The target was a DUF433 domain-containing protein from Acidobacteriota, and the sequence used may be only one domain of it. The binding site was mostly helical, with acidic, polar and hydrophobic side chains close together and a stretch of strand and loop at one edge. The binder was a nanobody.

Target sequence: MTSEYIEERNGGYYIAGTRISLDSVVYSFERGNSPEAIRQSFPLLKLSQIYGAIAFYLDHQTEIRQYLENEDRRIQESTVPLSEANPELWARLQRAREGLSKPRQ

Starting nanobody: QVQLQESGGGLVQAGGSLRLSCAVSGIPIYLYLMYWYRQAPGKQRELVAIINRFDKLKYADSAKGRFTISRDNTKNTVYLQMDNLKPEDTAVYYCNAATRDGNYWGQGTQVTVSS

Predicted starting complex, target first:
């Protein structure tokens, strides 16, 4: 899903034509920052790009919140070994991997 | 240029408390997943605590009930409050800030817990 303000690259959402993630604008907005305050943190963005990103987020809140939760999980897995981050999932994956045998034909 | 500076480490007797701080410059901390790690001599670095970008917290088993991670967005600082300290908590404690595009580490602060 995209708009004239939002493009998707490598599975991530970005402000179109920039390297600034949709994440940055959404998290700033959710903290109560106005578009003008957000621009102070991202002076290369135009206000129209920030308002456009917020409008996109508000129109797609459920999907973008799920995407952001998936991003947090993905970042956590790449920064922290799974054995540390989620020991129960790690154990389940180890049991499943051990149970996945090659065909014995 | 994002820089992380840990402070608040030192020598403390068992049962005591310390509060570690991680001051971040360059960009607002609420845009990052923030971590505390620690590393004792000769051991691998281990996770201590996480605060994600929605303020959800996670702790290693060794830290649960004794350590509290928090953030102060006005000071752009993440904290680790460490209570009921034990000699096995002796380590260098590191702050880490992560996004999809990379992560940044502080230099670490030494915590030494004497018996």
């Amino acid at each position: 899903m995209t708009s004239e303000y939002i493009e998707e690259r490598n599975g991530g959402y970005y402000i179109a034509g920039t390297r600034i993630s949709l994440d940055s604008v959404v998290y700033s907005f959710e903290r109560g920052n106005s578009p003008e305050a957000i621009r102070q943190s991202f002076p290369l963005l135009k206000l129209s790009q920030i308002y456009g990103a917020i409008a996109f987020y508000l129109d797609h809140q459920t999907e973008i919140r799920q995407y952001l939760e998936n991003e947090d999980r993905r970042i956590q897995e790449s920064t922290v070994p799974l054995s540390e981050a989620n020991p129960e999932l790690w154990a389940r994956l180890q049991r499943a991997r051990e149970g996945l045998s090659k065909p014995r034909q | 240029q994002v820089q992380l500076q840990e402070s608040g480490g030192g020598l403390v007797q068992a049962g005591g408390s310390l509060r570690l701080s991680c001051a971040v410059s360059g960009i607002p901390i609420y845009l990052y997943l923030m971590y505390w790690y620690r590393q004792a001599p000769g051991k691998q670095r281990e996770l201590v605590a996480i605060i994600n970008r929605f303020d959800k917290l996670k702790y290693a088993d060794s830290a649960k009930g004794r350590f509290t991670i928090s953030r102060d967005n006005t000071k752009n600082t993440v904290y680790l409050q460490m209570d009921n300290l034990k000699p096995e908590d002796t380590a260098v404690y590191y702050c880490n800030a992560a996004t999809r595009d990379g992560n940044y580490w502080g230099q670490g602060t030494q915590v030494t817990v004497s018996s």

Residues are numbered sequentially along each chain, without an antibody numbering scheme. Every structure and change in binding described here was computed, and none was measured at the bench.

In the starting model, the nanobody's CDR1 lay against target S24, Y27, S28 and R31 and also reached target D72, I75 and Q76. CDR2 met target D23, Y27, L68, E69 and D72, while CDR3 extended toward target N10, Y14 and E71. Each trial made one swap in the parent sequence, meaning the best nanobody up to that point.

The first trial was T99R in CDR3, where the threonine only grazed target I75. Predicted affinity held about level, and the parent sequence stayed. The arginine formed a hydrogen bond to target S24, and binder Y30 gained one to target S28, but binder R100 lost its contact with target I75. These gains and losses may have cancelled.

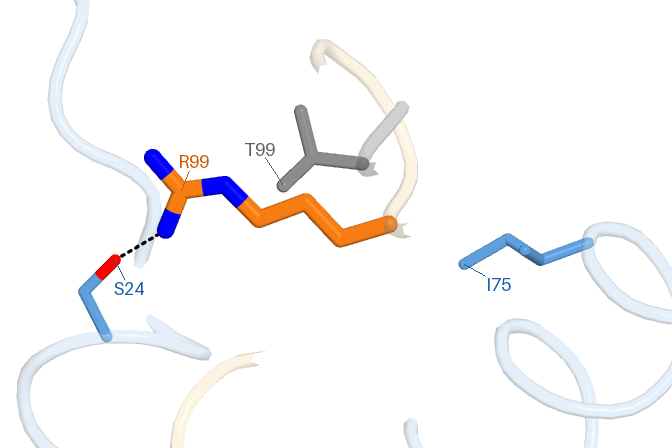
T99R beside target S24 and I75, with the old side chain in gray, the new one in orange and target residues in blue. In every panel, a dashed line is a polar contact in that particular model; the text goes by what most predictions agree on, which may be fewer bonds.

L33E changed a CDR1 leucine that rested against target D72, I75 and Q76. Predicted affinity fell steeply, and the swap was dropped. The variant could not be placed reliably on the target. Glutamate probably gave up a close hydrophobic fit with target I75 while bringing a negative charge near target D72.

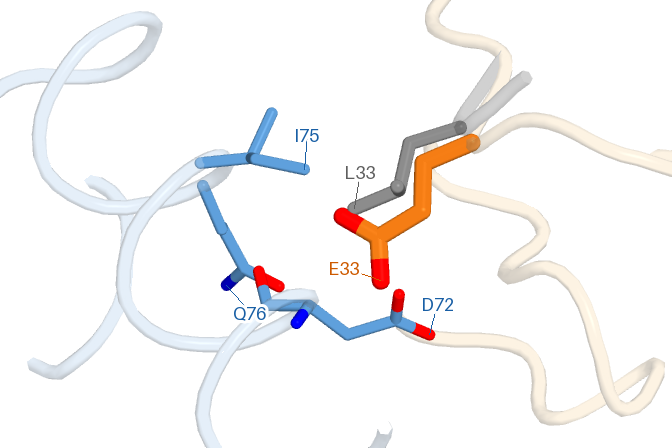
L33E laid onto the parent's pose, with target D72, I75 and Q76.

R100S came next. This CDR3 arginine made hydrogen bonds to target Y14 and the backbone of target N10, formed a salt bridge with target E71 and touched target I75, although it also lay near the like charge of target R74. The swap brought a large fall in predicted affinity and was discarded. No dependable binding geometry emerged, plausibly because serine is too short to span those partners and has no charge for the glutamate.

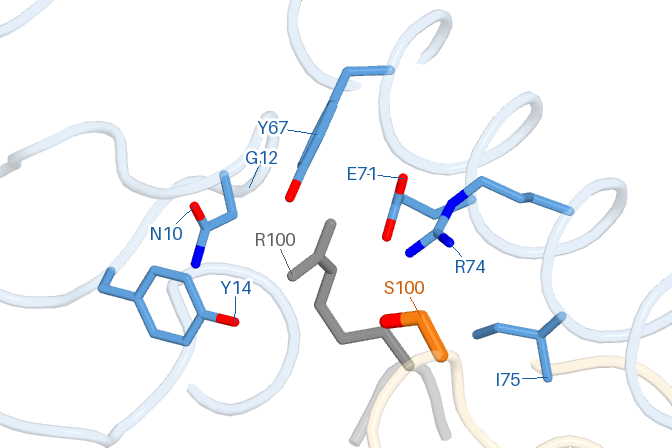
R100S laid onto the parent's pose, with target N10, Y14, E71, R74 and I75.

A98L enlarged a CDR3 alanine that lightly brushed target I75 and T79. Predicted affinity fell, so alanine stayed. The modelled complex was too uncertain to supply new contacts or an explanation, though a branched, wholly nonpolar side chain may have been a poor match for this spot.

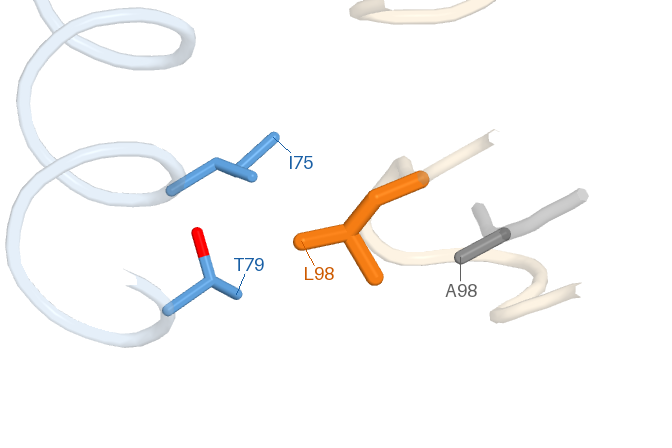
A98L near target I75 and T79.

R100H put histidine in place of the arginine linking target N10, Y14 and E71. Here predicted affinity fell, though less than with serine, and the swap was not kept. The placement was again unreliable. Histidine can form hydrogen bonds, but it is shorter than arginine and mostly uncharged at neutral pH, so it probably could not serve the same partners.

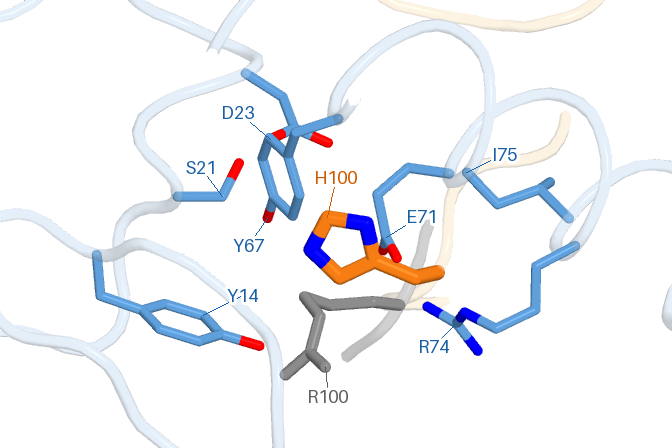
R100H among target Y14, D23, E71, R74 and I75.

P28K replaced a CDR1 proline in glancing contact with target S41. Predicted affinity rose, and the variant became the parent sequence. The lysine touched target S41 just as lightly, and the one gain was far away, where binder D101 settled against target Y14. Local contacts did not explain the rise. Removing proline may have freed the loop, or the added positive charge may have suited the acidic parts of the site.

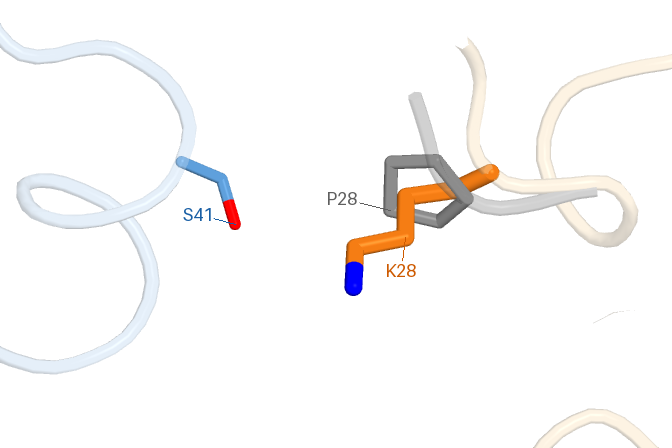
P28K near target S41.

In CDR2, I50S shortened an isoleucine that leaned on target Q76. A fall in predicted affinity followed, and isoleucine was retained. Serine hardly reached the glutamine, which picked up contacts with binder Y35 and K58 instead, while binder Y37 met target V80. Binder R53 lost its backbone hydrogen bond and close fit to target D72, and binder D101 no longer lay against target Y14. The isoleucine's bulk may have helped hold CDR2 in position.

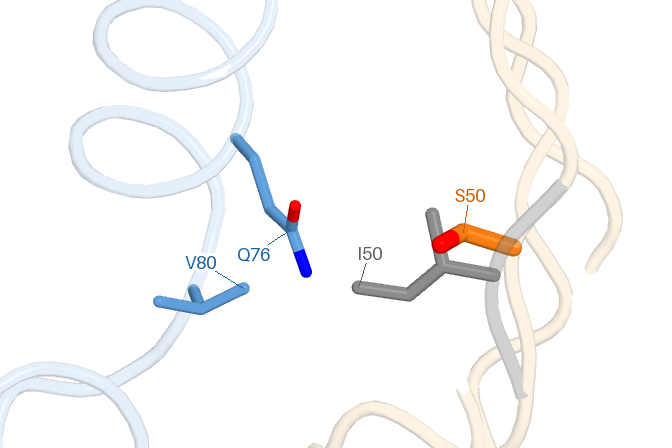
I50S with target Q76 and V80.

L33H returned to the leucine lying across target D72, I75 and Q76. Predicted affinity fell sharply, and the parent sequence stood. The variant had no trustworthy position on the target. Since histidine carries no negative charge, repulsion could not be the whole story here, and a flat, polar ring probably fitted less well than leucine's aliphatic branch.

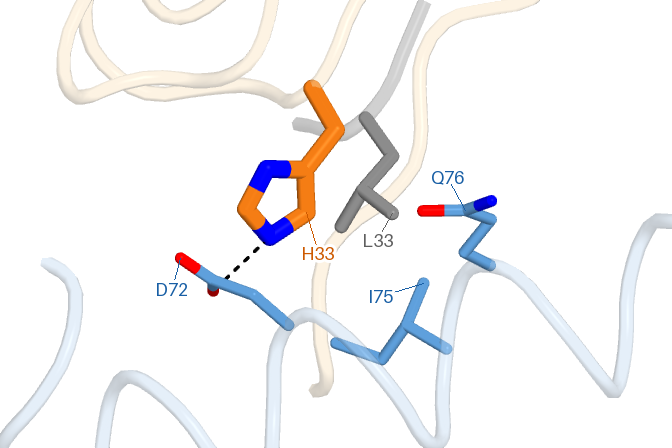
L33H with target D72, I75 and Q76.

L33W offered the same three target residues a large aromatic ring in place of leucine. The fall in predicted affinity was large, and the swap was set aside. No convincing complex was obtained. Tryptophan is largely hydrophobic, which suggested that this position needed leucine's size and shape as well as its nonpolar character.

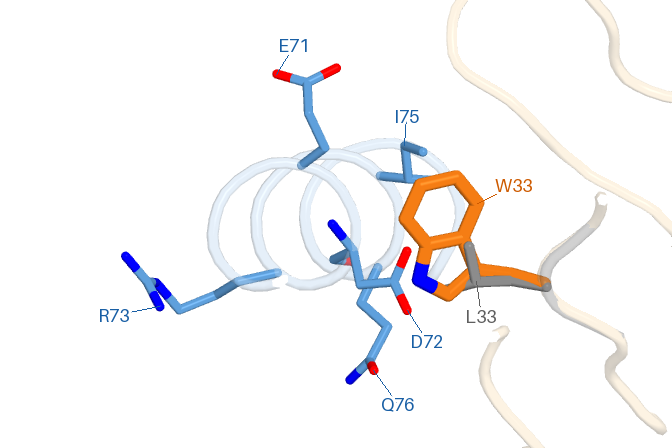
L33W laid onto the parent's pose, with target E71, D72, I75 and Q76.

N52D turned a CDR2 asparagine that sat against target D72 into an acid of nearly the same shape. Predicted affinity rose, and D52 joined K28 in the parent sequence. The aspartate kept the contact, now with two negative charges close together, so the contacts did not account for the gain. The neighbouring binder R53 might have softened the repulsion, but that was conjecture.

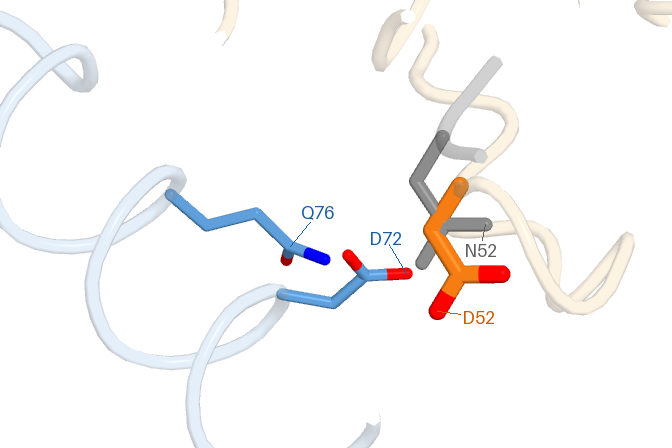
N52D beside target D72 and Q76.

A98R put arginine where alanine had only skimmed target I75 and T79. With this swap predicted affinity rose, and it was carried forward. The arginine lay along target I75 and formed a salt bridge with target E84. Unlike leucine, it has a slender, flexible stem and a charged tip, which probably let it cover the hydrophobic surface and still reach a polar partner.

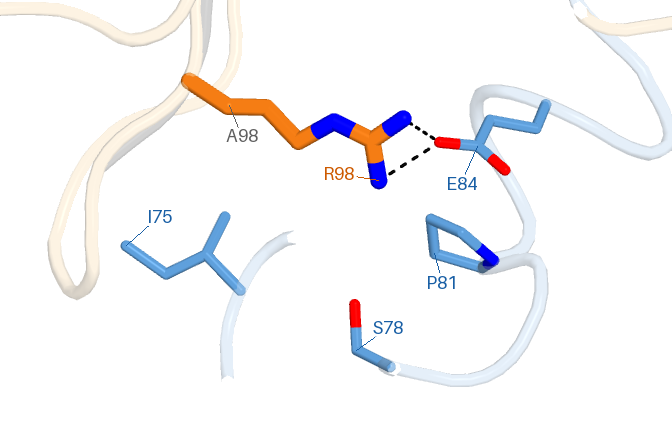
A98R with target I75, S78, P81 and E84, the old binder laid onto the new pose.

F54L removed a CDR2 aromatic ring that spread over target Y27, L68, E69 and D72. Predicted affinity was essentially unchanged, and phenylalanine remained. Of those partners, leucine kept only target E69. The ring's broad contact apparently contributed less than its extent suggested, at least when another hydrophobic residue stood in for it.

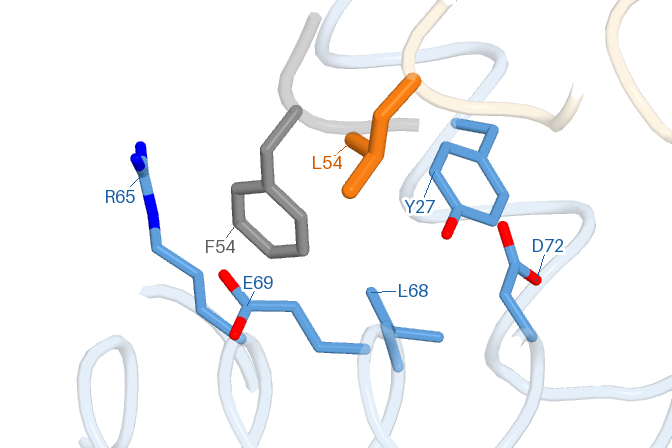
F54L with target Y27, R65, L68, E69 and D72.

K28N altered the CDR1 lysine, which by then had no consistent contact with the target. Predicted affinity fell, so lysine was kept. Asparagine grazed target S41, and binder Y30 gained a hydrogen bond to target S28, neither of which explained a loss. Since asparagine also lacks proline's rigidity, lysine's advantage may have come from its charge or length more than from a freer loop.

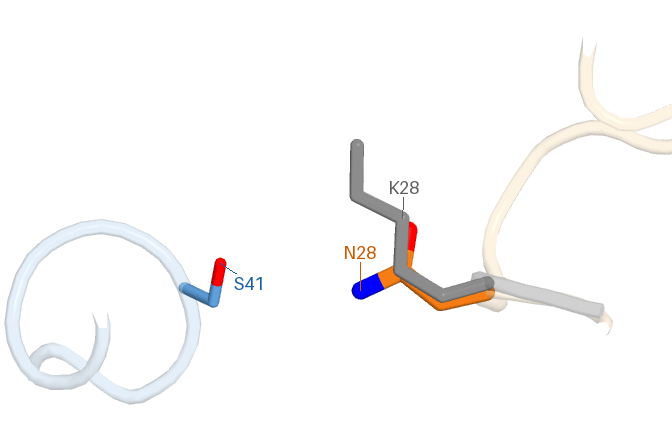
K28N near target S41.

R100M exchanged arginine for a long, uncharged side chain. In this parent, the arginine bonded to the backbone of target N10 and G11 and paired with target E71. Predicted affinity fell a long way, and the swap was rejected. Methionine rested against target I75, the nanobody shifted, and binder D101 lost both its hydrogen bond and its close contact with target Y14. Length without the charged, hydrogen-bonding tip seemed insufficient.

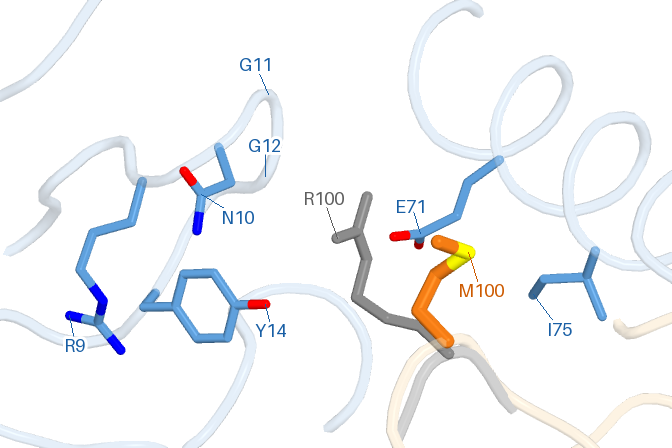
R100M with target N10, G11, Y14, E71 and I75.

G102S added a small side chain to a CDR3 glycine that made no lasting contact with the target. The result was a rise in predicted affinity, and S102 entered the parent sequence. Serine had no regular partner either, but the nanobody's position changed and binder R100 regained its hydrogen bond to target Y14. The effect was probably indirect, with a less flexible backbone favoring a useful shape of CDR3.

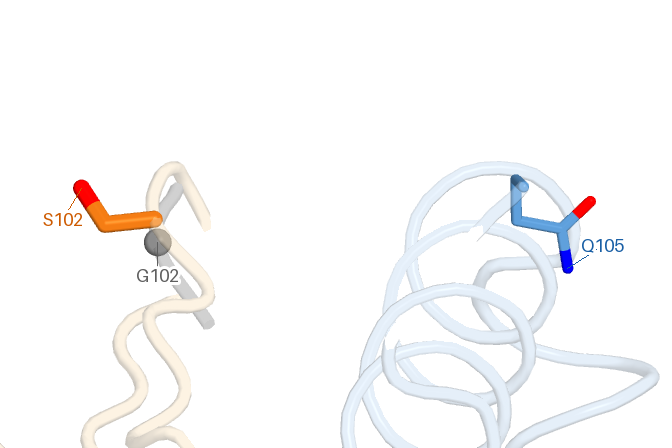
G102S with target Q105.

R100Y replaced the arginine, now bonded to target N10, Y14 and E71, with an aromatic ring bearing a hydroxyl. Predicted affinity fell heavily, leaving the parent sequence in place. Tyrosine made a hydrogen bond to target D23 and touched target I75 in a displaced complex. Binder D55 gained a salt bridge with target R31, although binder R71 also came near that positive charge. Binder D101 lost its bond to target Y14, and binder R53 and F54 lost contact area with target D23 and D72, respectively. The new bonds apparently could not replace the arginine's network.

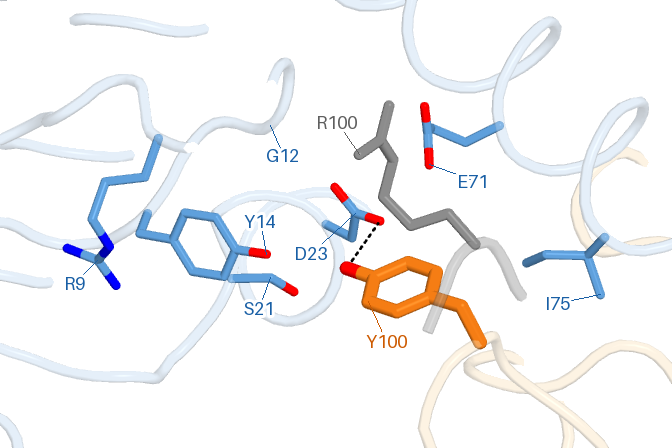
R100Y with target Y14, S21, D23, E71 and I75.

R53E reversed the charge of a CDR2 arginine that formed salt bridges with target D23 and D72, lay against target Y27 and bonded through its backbone to target D72. There was a large fall in predicted affinity, and arginine stayed. The variant found no well-defined place on the target. A glutamate between two aspartates would be expected to turn attraction into repulsion, all the more with binder D52 next door.

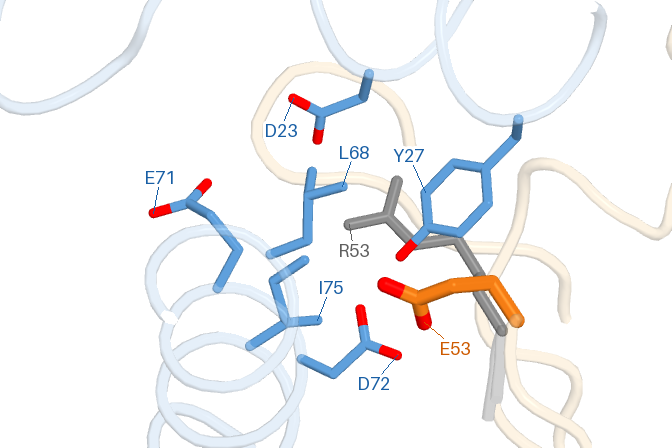
R53E laid onto the parent's pose, with target D23, Y27, E71 and D72.

I50P put proline in place of the isoleucine resting on target Q76. Predicted affinity fell markedly, and the swap was not adopted. Proline scarcely met the glutamine, and the nanobody moved. Binder Y30 pulled away from target Y27 and S28, and binder L33 from target Q76, while binder Y35, F54 and R98 picked up contacts with target Q76, E30 and I75, respectively. Like serine, proline lacked isoleucine's reach, and it may also have distorted the strand entering CDR2.

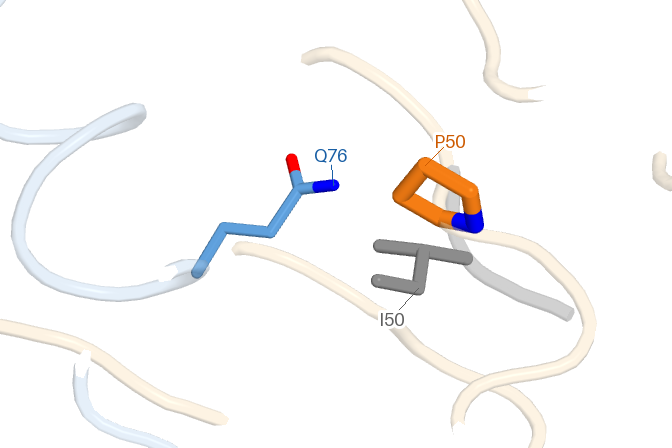
I50P beside target Q76.

R100L placed a branched hydrophobic residue where arginine engaged target N10, Y14 and E71. Predicted affinity fell far below that of the parent sequence, which was retained. Leucine lay against target R74 and I75, and the nanobody shifted, bringing binder R53, D55 and R71 into contact with or close to target R31. Binder R53 fitted less closely to target D23, and binder D101 lost its bond to target Y14. As with methionine and tyrosine, contact with target I75 seemed a poor exchange for the polar network.

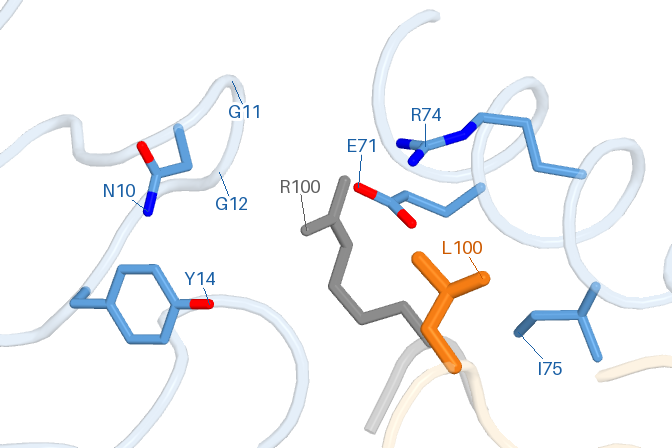
R100L with target N10, Y14, E71, R74 and I75.

The best design overall carried P28K, N52D, A98R and G102S. Its predicted affinity was far above that of the starting nanobody, and its interface was modelled with confidence.

Final nanobody: QVQLQESGGGLVQAGGSLRLSCAVSGIKIYLYLMYWYRQAPGKQRELVAIIDRFDKLKYADSAKGRFTISRDNTKNTVYLQMDNLKPEDTAVYYCNARTRDSNYWGQGTQVTVSS

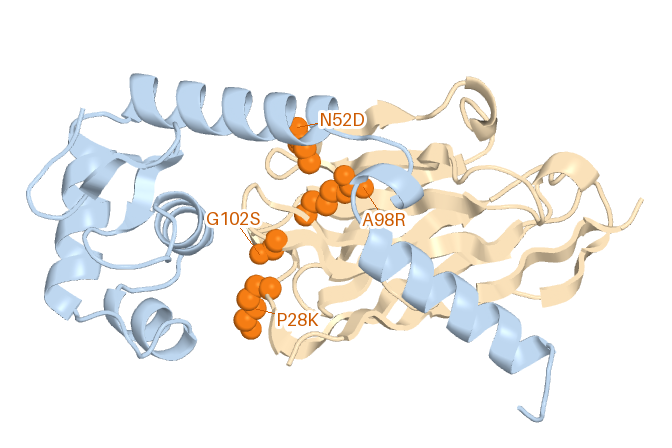
The whole final complex, with the target in pale blue, the nanobody in pale orange and the side chains that differ from the start as orange spheres.

The predictions favored a binder anchored by two arginines. Binder R100 joined target N10, Y14 and E71, and none of the five replacements tried preserved predicted affinity. Binder R53 bridged target D23 and D72, where a positive charge was strongly preferred to a negative one. Alongside these, the helix bearing target I75 and Q76 suited aliphatic side chains of the right size, with leucine at binder position 33 and isoleucine at 50. Binder position 54 tolerated either phenylalanine or leucine. Binder Y30, against target Y27, S28 and R31, and binder D101, on target Y14, also contributed contacts but were never swapped.

Around that core, the predictions favored lysine at binder position 28, aspartate at 52, arginine at 98 and serine at 102, for less certain reasons. K28 and S102 had no firm target partners, D52 sat beside a like charge, and the salt bridge from R98 to target E84 did not persist in the final model. The changes to avoid, on these predictions, were removing the arginine at 100, putting an acid at 53, putting an acid or a ring at 33, shortening 50 or making it proline, and using leucine at 98 or asparagine at 28.